# Redesigning a nanobody against the protease Prp

The target is the ribosomal processing cysteine protease Prp from Fusobacteriales.

Target sequence: MIKVTIYRKNGEITGFSGNGHANFEEYGKDIVCSAVSTAMQQAVVGILGYLKLNPKVGNRDGFLKLDLKNCKISEKNRELNAILESMYIMLKEIEKIYPKNLKIIEKEG

Starting nanobody, numbered sequentially along the chain: QVQLVESGGGLVQPGGSLRLSCVDSRSSSSYFAMNWYRQAPGKERELVAALYLGRYANYADSVKGRFTISRDNAKNTVYLQMRDLKPEDTAVYYCNLQEPGRFELGPWGQGTQVTVSS

Backbone model:
């Protein structure tokens, strides 16, 4: 099972993290891993490459973490929220289709 | 199959510099992230620098301003230039890759030892 955590403060996404692996025995796990990781990777690239913001990013074995608190004071916060909410909408649709393979956890922060 | 070989470690005095190299034995490929990790004795492995899509660098707070990650596409090599080295930078340094559409990192190499002591 992939777990994605979305952190919000005052209704806005302030960070997210994901944990998944290729070695699970569950059916369809590779295609769900691909869909989820691609959606999250797209957000990271848009933030770093297009908006040229510098979030704190972690990347370890089966773990992707993005802390955006230092980016929320940017004049580009509207564009940042558009990227993040687009990612979130897609992840929620994937969760609806594959509820045994993806769990989205929402936390205040 | 990806094979990564780290090199360039050694013994250096505080304030010194080293450049680590990571060579991918395959021909030029695009990855989501090309990463440098380190592991000090008794500690968990930690990310110190990442290069996204071969262009966009991000760093751990502990190394910002001192370390620079870069890629030479012609040599298929990722570098970690380390400056102003401190004793707390002592660790085995590993490179690793994350492919587009995957959470998993590739296999870990043997790493290259960096020791900072007077």
């Amino acid at each position: 099972m992939i777990k994605v955590t979305i952190y919000r403060k005052n209704g806005e996404i302030t960070g997210f993290s994901g944990n998944g692996h290729a070695n699970f025995e569950e059916y369809g796990k590779d295609i769900v891993c691909s869909a989820v990781s691609t959606a999250m990777q797209q957000a990271v690239v848009g933030i770093l490459g297009y908006l040229k913001l510098n979030p704190k990013v972690g990347n370890r074995d089966g773990f992707l973490k993005l802390d955006l608190k230092n980016c929320k004071i940017s004049e580009k916060n509207r564009e940042l929220n558009a990227i993040l909410e687009s990612m979130y909408i897609m992840l929620k649709e994937i969760e609806k289709i594959y509820p045994k393979n993806l769990k989205i956890i929402e936390k205040e922060g | 199959q990806v094979q990564l070989v780290e090199s360039g470690g050694g013994l250096v005095q505080p304030g010194g510099s080293l450049r680590l190299s990571c060579v991918d034995s395959r021909s030029s490929s695009s990855y989501f992230a090309m990463n440098w990790y380190r592991q000090a004795p008794g500690k968990e492995r930690e990310l110190v620098a990442a290069l996204y899509l071969g262009r966009y660098a991000n760093y751990a707070d502990s190394v910002k301003g001192r370390f620079t990650i870069s890629r030479d596409n012609a040599k298929n090599t990722v570098y970690l230039q380390m400056r102003d080295l401190k004793p707390e930078d002592t660790a085995v340094y590993y490179c690793n890759l994350q492919e587009p559409g995957r959470f998993e990192l590739g296999p870990w190499g043997q790493g290259t030892q960096v020791t900072v002591s007077s």

Every structure and every shift in binding described here is a computed prediction, not a measurement.

## L53I and Y56R

Problem: Is the nanobody's L53I/Y56R pair neutral as far as binding goes?

Solution: Yes, it is predicted to be neutral, so the starting design remains the parent. I53 keeps leucine's contact with target V45. Y56 lies against target L48 and G49, while R56 rests on L48 and K52 and hydrogen-bonds to their backbones, apparently an even trade.

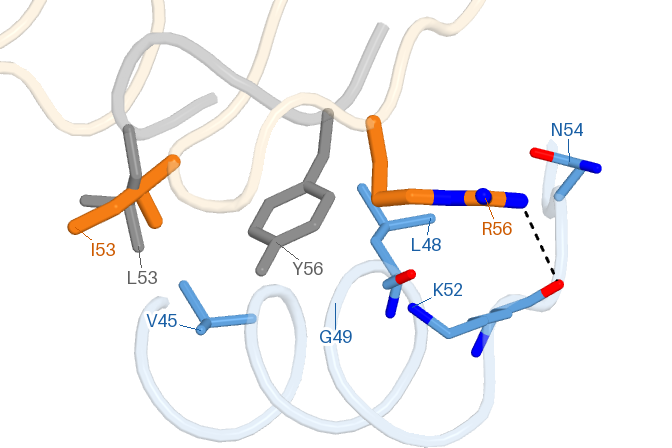
Y56R and L53I near target V45, L48 and K52, with old side chains gray, new ones orange and target residues blue. Each close-up shows one of several predicted models, with close polar atoms joined by dashes; a bond that most other predictions lack is treated as absent in the text.

## F32L, L53K and N58D

Problem: Rate F32L/L53K/N58D as positive, negative or null for affinity.

Solution: Strongly negative, the prediction says. The mutant has no reliable modelled placement, so its contacts are unknown. In the parent, F32 and L53 cover a greasy patch around target V45, and N58 hydrogen-bonds to the target backbone at P55 and V57. Charges may suit neither spot.

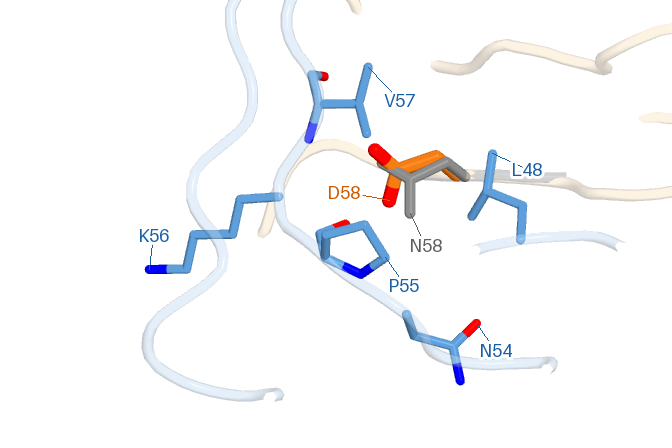
N58D, overlaid on the parent's pose, near target P55, K56 and V57.

## L53F and L105E

Problem: If the parent acquires L53F and L105E, which way does binding move?

Solution: Probably nowhere; the prediction stays flat. The nanobody resettles, but F53 still meets target V45. L105 only grazes target N59 and D61, and E105 is similarly peripheral beside G62 and K65.

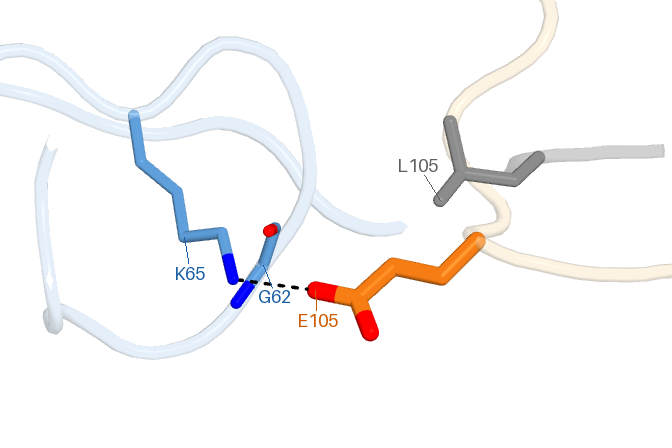
L105E near target G62 and K65, with the parent overlaid on the new pose.

## E104K and L105P

Problem: Would E104K and L105P hurt how this binder sticks to Prp?

Solution: No, likely no real effect. K104 gives up glutamate's contact with target H21, while P105 settles against target G62. This stretch of CDR3 seems to tolerate even a charge reversal.

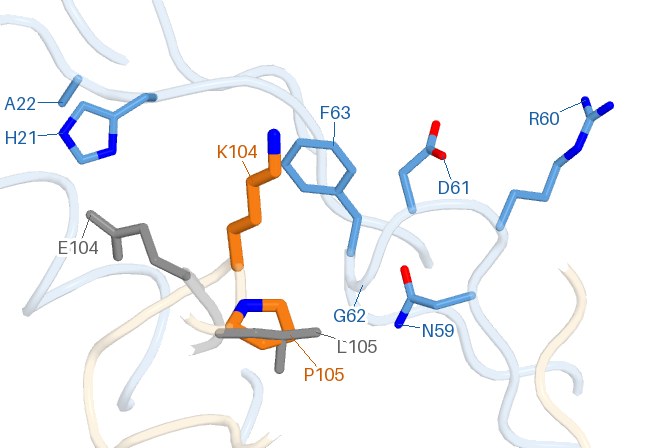
E104K and L105P near target H21, D61 and G62.

## F32I and R102S

Problem: Claim: the F32I/R102S mutant binds better than the parent. Agree or disagree?

Solution: Disagree; it is predicted to be about equal. I32 keeps target Q41 but no longer reaches V44 or V45, and S102 loses the backbone hydrogen bonds to target S37 and Q41. The contacts don't explain why this costs so little.

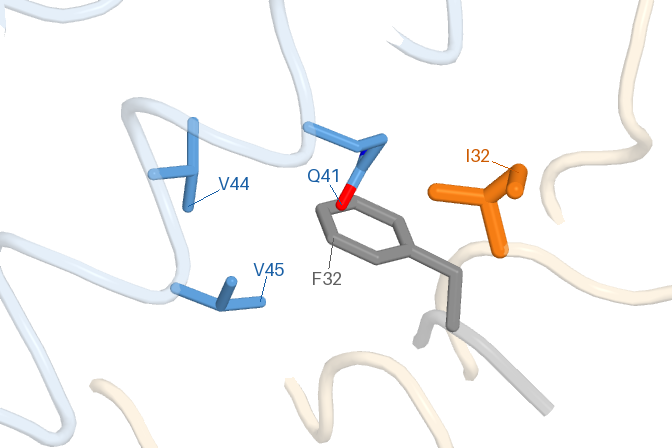
F32I beside target Q41, V44 and V45.

## E99R and F103W

Problem: Is E99R/F103W neutral for binding?

Solution: No, it is predicted to be beneficial, and this mutant becomes the parent. R99 keeps glutamate's backbone hydrogen bond to target Q41. W103 occupies phenylalanine's site among target I2, G18, S37 and M40, trades V36 for N19, and hydrogen-bonds to the G20 backbone. Tryptophan's ring NH can donate such a bond, but either change could be responsible for the gain.

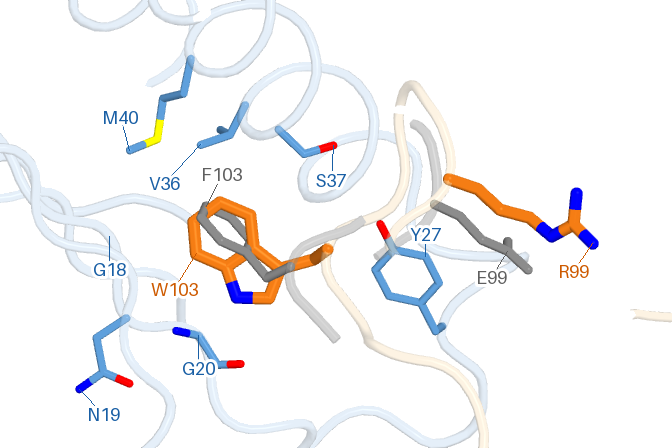
F103W and E99R with target G18, N19, G20, S37 and M40.

## W103F and E104R

Problem: Is W103F/E104R positive, negative or null for affinity?

Solution: Null, most likely. F103 loses the bond to target G20 but picks up C33, V36 and F63, while R104 merely brushes target A22. Tryptophan's hydrogen bond therefore looks dispensable.

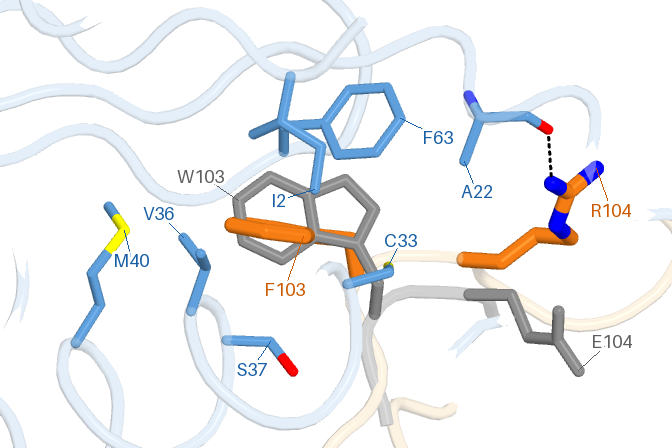
W103F and E104R near target A22, C33, V36 and F63.

## G101P and E104D

Problem: Suppose the parent takes on G101P and E104D. Where does binding go?

Solution: Downward, most likely. G101 makes backbone hydrogen bonds to target S37 and Q41; P101 instead leans on target C33. The nanobody moves, and its R99 and R102 also lose their bonds to Q41. Proline's rigidity and missing backbone NH may disrupt the loop, outweighing D104's new hydrogen bond to target H21.

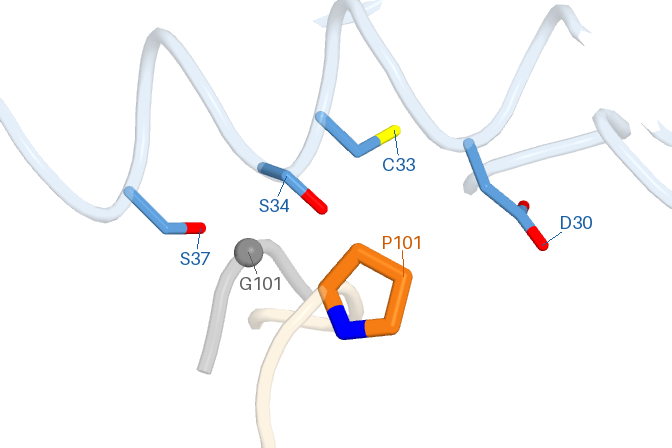
G101P near target C33, S34 and S37, with the parent overlaid on the new pose.

## A33S and W103F

Problem: Would A33S and W103F weaken the binder's hold?

Solution: No, little effect is predicted. Neither alanine nor serine at 33 touches the target consistently. F103 again fills the site by target G18 and M40 without the G20 hydrogen bond, suggesting that either ring will do.

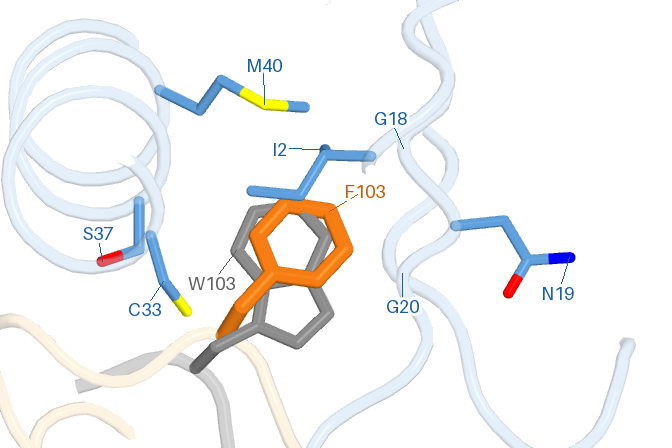
W103F among target G18, G20, S37 and M40.

## F32V and R102K

Problem: Claim: F32V/R102K makes a better binder. Agree or disagree?

Solution: Disagree; it is predicted to bind worse. V32 retains target Q41 but loses V44 and V45, and the backbone bond from position 102 switches from target Q41 to S37. Lost hydrophobic cover may contribute, though I32 shed the same contacts without an evident penalty.

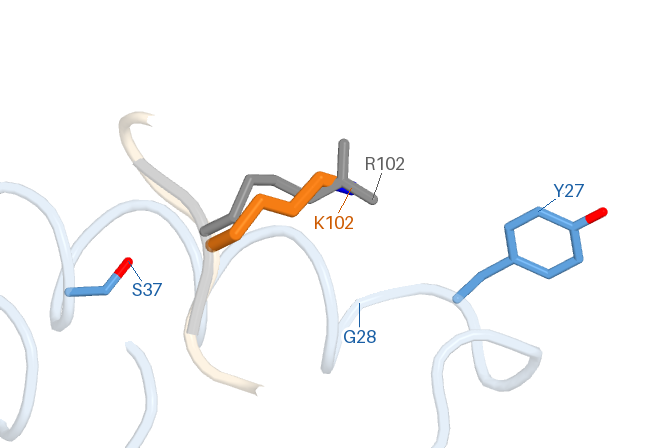
R102K near target Y27, G28 and S37.

## L53Y and R102V

Problem: Does L53Y/R102V leave binding unchanged?

Solution: Yes, it is modelled as roughly neutral. Y53 takes over leucine's contact with target V45, and V102 loses the backbone bond to target Q41. The binder's F32 slips off V44 and V45 while its Y56 gains V45, perhaps compensating.

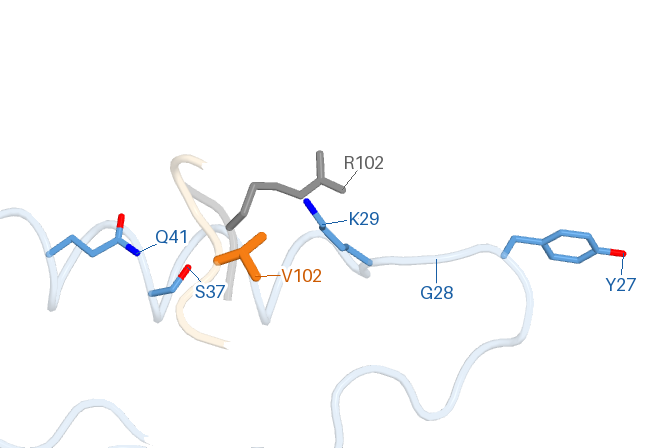
R102V near target Y27, S37 and Q41.

## Y52H and N58S

Problem: Rate Y52H/N58S for affinity: positive, negative or null?

Solution: Negative, most likely. Y52 spans target V44 and L48, but the smaller, more polar H52 reaches only V44. S58 loses asparagine's hydrogen bond to the target P55 backbone, and the nanobody repositions. Both shorter side chains plausibly loosen CDR2's grip.

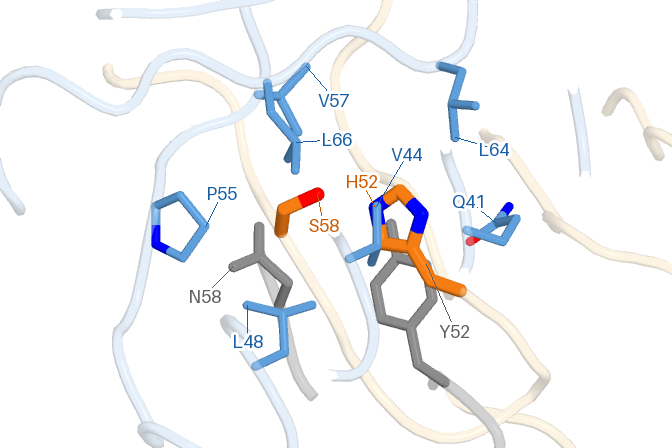
Y52H and N58S near target V44, L48, P55 and V57.

## F32W and Y52M

Problem: With F32W and Y52M added, which direction does binding take?

Solution: The prediction points down. In an altered binding position, W32 keeps target Q41 and V44 but loses V45, and M52 keeps V44 but loses L48. Methionine is hydrophobic, so position 52 may also need a broad ring, though the bulkier W32 could be the cause.

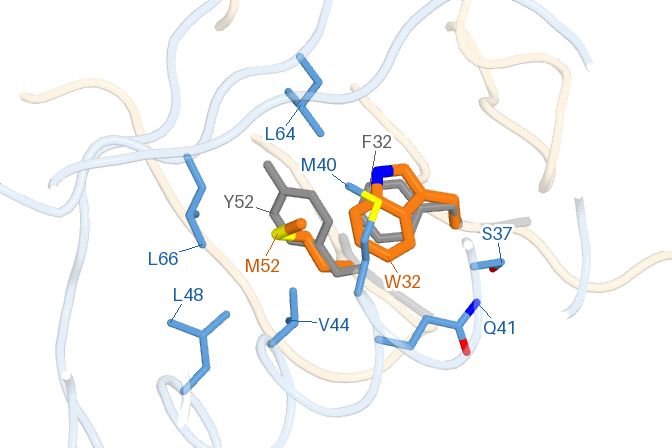
F32W and Y52M near target Q41, V44 and L48, with the parent overlaid on the new pose.

## Y52F, L53Y and G101F

Problem: Would Y52F, L53Y and G101F hurt binding?

Solution: No, they should help, according to the prediction, and this mutant is the new parent. As the nanobody resettles, F52 adds target V57 to V44 and L48, a nonpolar surface that suits a ring without a hydroxyl. Y53 keeps target V45 and hydrogen-bonds to Q41. F101 retains glycine's backbone bond to Q41, drops the one to S37 and rests against target T38. The credit cannot be divided among them.

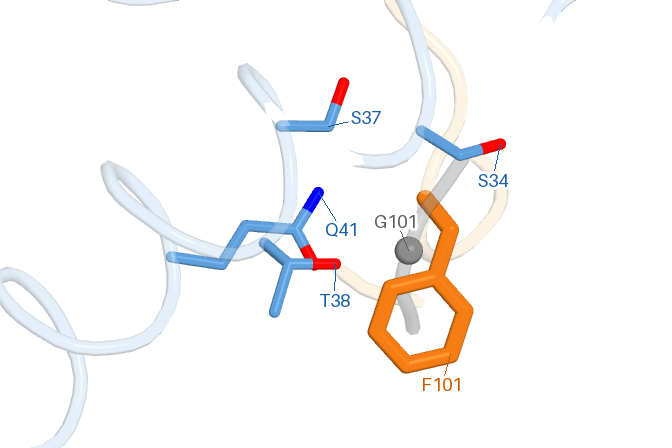
G101F beside target S37, T38 and Q41.

## F52V and Y56F

Problem: Claim: the F52V/Y56F mutant outdoes its parent. Agree or disagree?

Solution: Disagree; it is predicted to bind far worse. V52 holds only target L48, losing V44 and V57. F56 keeps target L48 and G49 but loses V45, and the binder's Y53 no longer bonds to Q41. Valine is probably too small for this patch, although Y56F may share the blame.

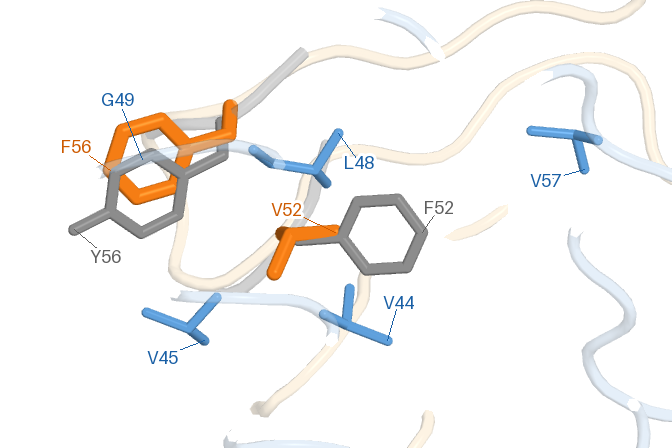
F52V and Y56F with target V44, V45, L48 and V57.

## F32Q and W103N

Problem: Is F32Q/W103N a neutral pair of changes?

Solution: Yes, in the prediction. Q32 keeps target Q41 but loses V44 and L64. N103 abandons tryptophan's contacts around target G18, M40 and F63, and only skims S37 and G62. The contacts don't explain this tolerance, a reminder that a snugly placed residue need not be essential.

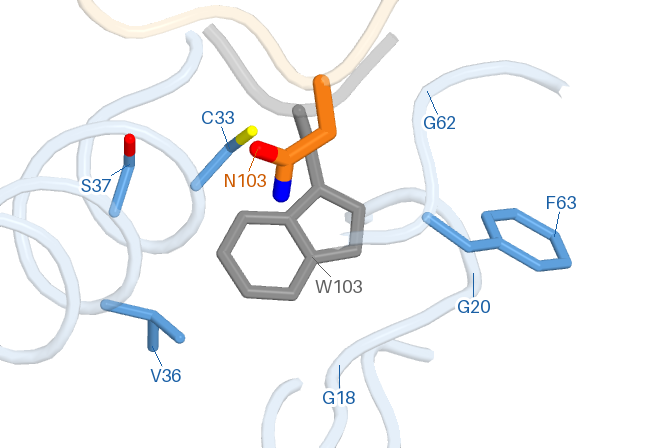
W103N near target G18, S37, G62 and F63.

## A33S and F101V

Problem: Does A33S/F101V count as positive, negative or null for affinity?

Solution: Positive, most likely, and it becomes the parent. Where A33 had no stable contact, S33 hydrogen-bonds to target N59, as do the binder's N35 and Y37, the latter to its backbone. V101 swaps target T38 for C33, and its backbone bond moves from Q41 to S37. S33 made no such bond earlier, so its effect seems to depend on its surroundings.

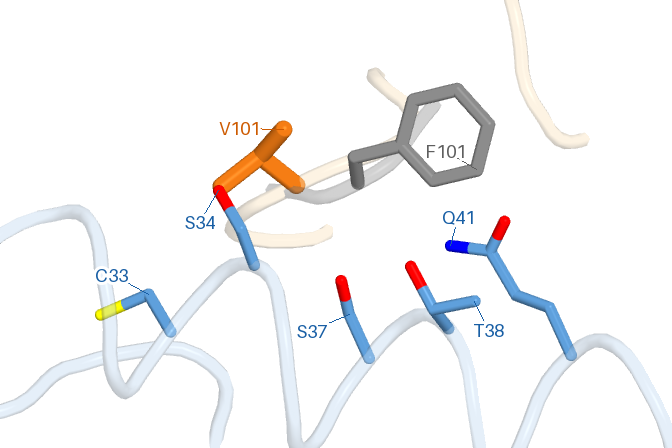
F101V among target C33, S37, T38 and Q41.

## F52Y, Y59W and P100T

Problem: If the parent gains F52Y, Y59W and P100T, where does binding head?

Solution: Lower, the prediction suggests. Y52 keeps target V44 and L48 but loses V57. W59 and T100 preserve the backbone bonds to target N54 and Q41, respectively. The binder's S33 and N35 both lose their bonds to target N59, a plausible source of the decline.

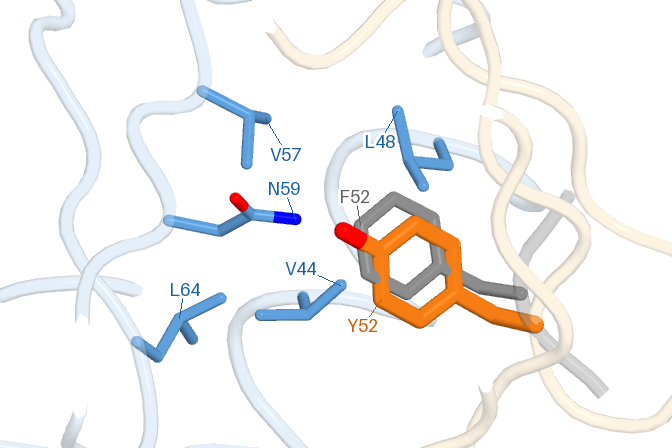
F52Y near target V44, L48, V57 and N59.

## S33T, Y59F and L105F

Problem: Would S33T, Y59F and L105F harm the interaction?

Solution: Yes, they are predicted to hurt badly. T33 loses serine's bond to target N59, and the binder's N35 and Q98 lose hold of N59 too. F59 loses the backbone bond to target N54. F105 moves from target R60 and D61 to N59 and G62, forfeiting a backbone bond to D61. The polar network along this strand appears to unravel, with no single change isolated as the cause.

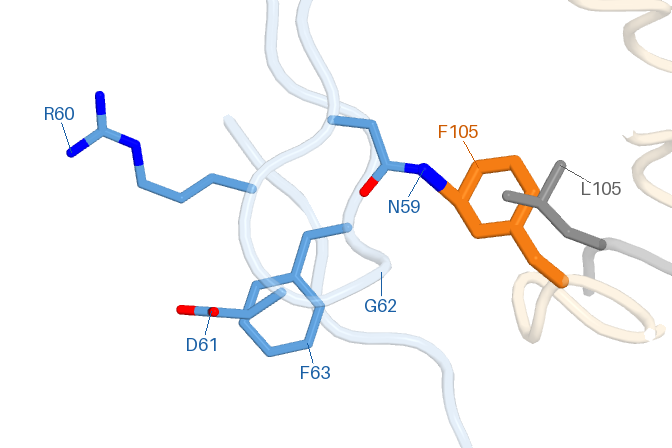
L105F beside target N59, R60, D61 and G62.

## What Prp wants from a binder

The best design is the A33S/F101V mutant, predicted to bind far better than the start. Overall it carries A33S, Y52F, L53Y, E99R, G101V and F103W.

Final sequence: QVQLVESGGGLVQPGGSLRLSCVDSRSSSSYFSMNWYRQAPGKERELVAALFYGRYANYADSVKGRFTISRDNAKNTVYLQMRDLKPEDTAVYYCNLQRPVRWELGPWGQGTQVTVSS

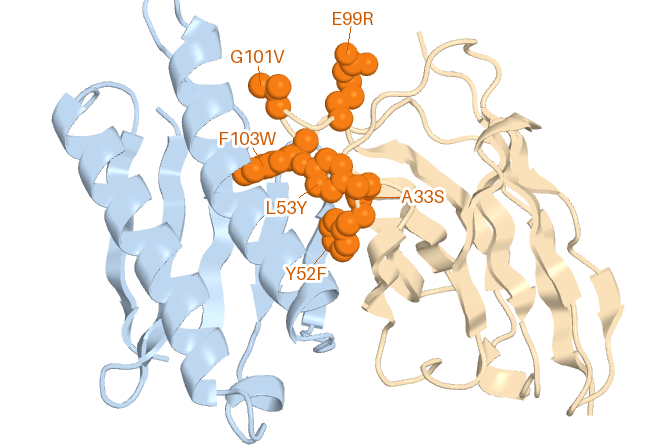
The final complex, with the target pale blue, the binder pale orange and side chains that differ from the start as orange spheres.

The predictions favor covering target V44, V45, L48 and V57 with aromatic side chains. Binder position 52 looks most demanding: phenylalanine features in the best designs, while every mutant with histidine, methionine or valine there falls behind. Y53 and Y56 extend the cover, and position 53 also accepts other hydrophobic residues.

They also favor polar partners for the neighboring target strand: binder S33, N35, Y37 and Q98 around target N59, and binder N58 at target N54 and P55. In CDR3, they favor backbone hydrogen bonds to target S37 and Q41, with valine at 101. W103 sits among target G18, M40 and F63, but that position, like 104, appears forgiving.

The changes to avoid, though each was tried only alongside others, are shrinking the ring at 52, proline at 101, charges at 53 and 58, and anything that disturbs the hydrogen bonds around target N59.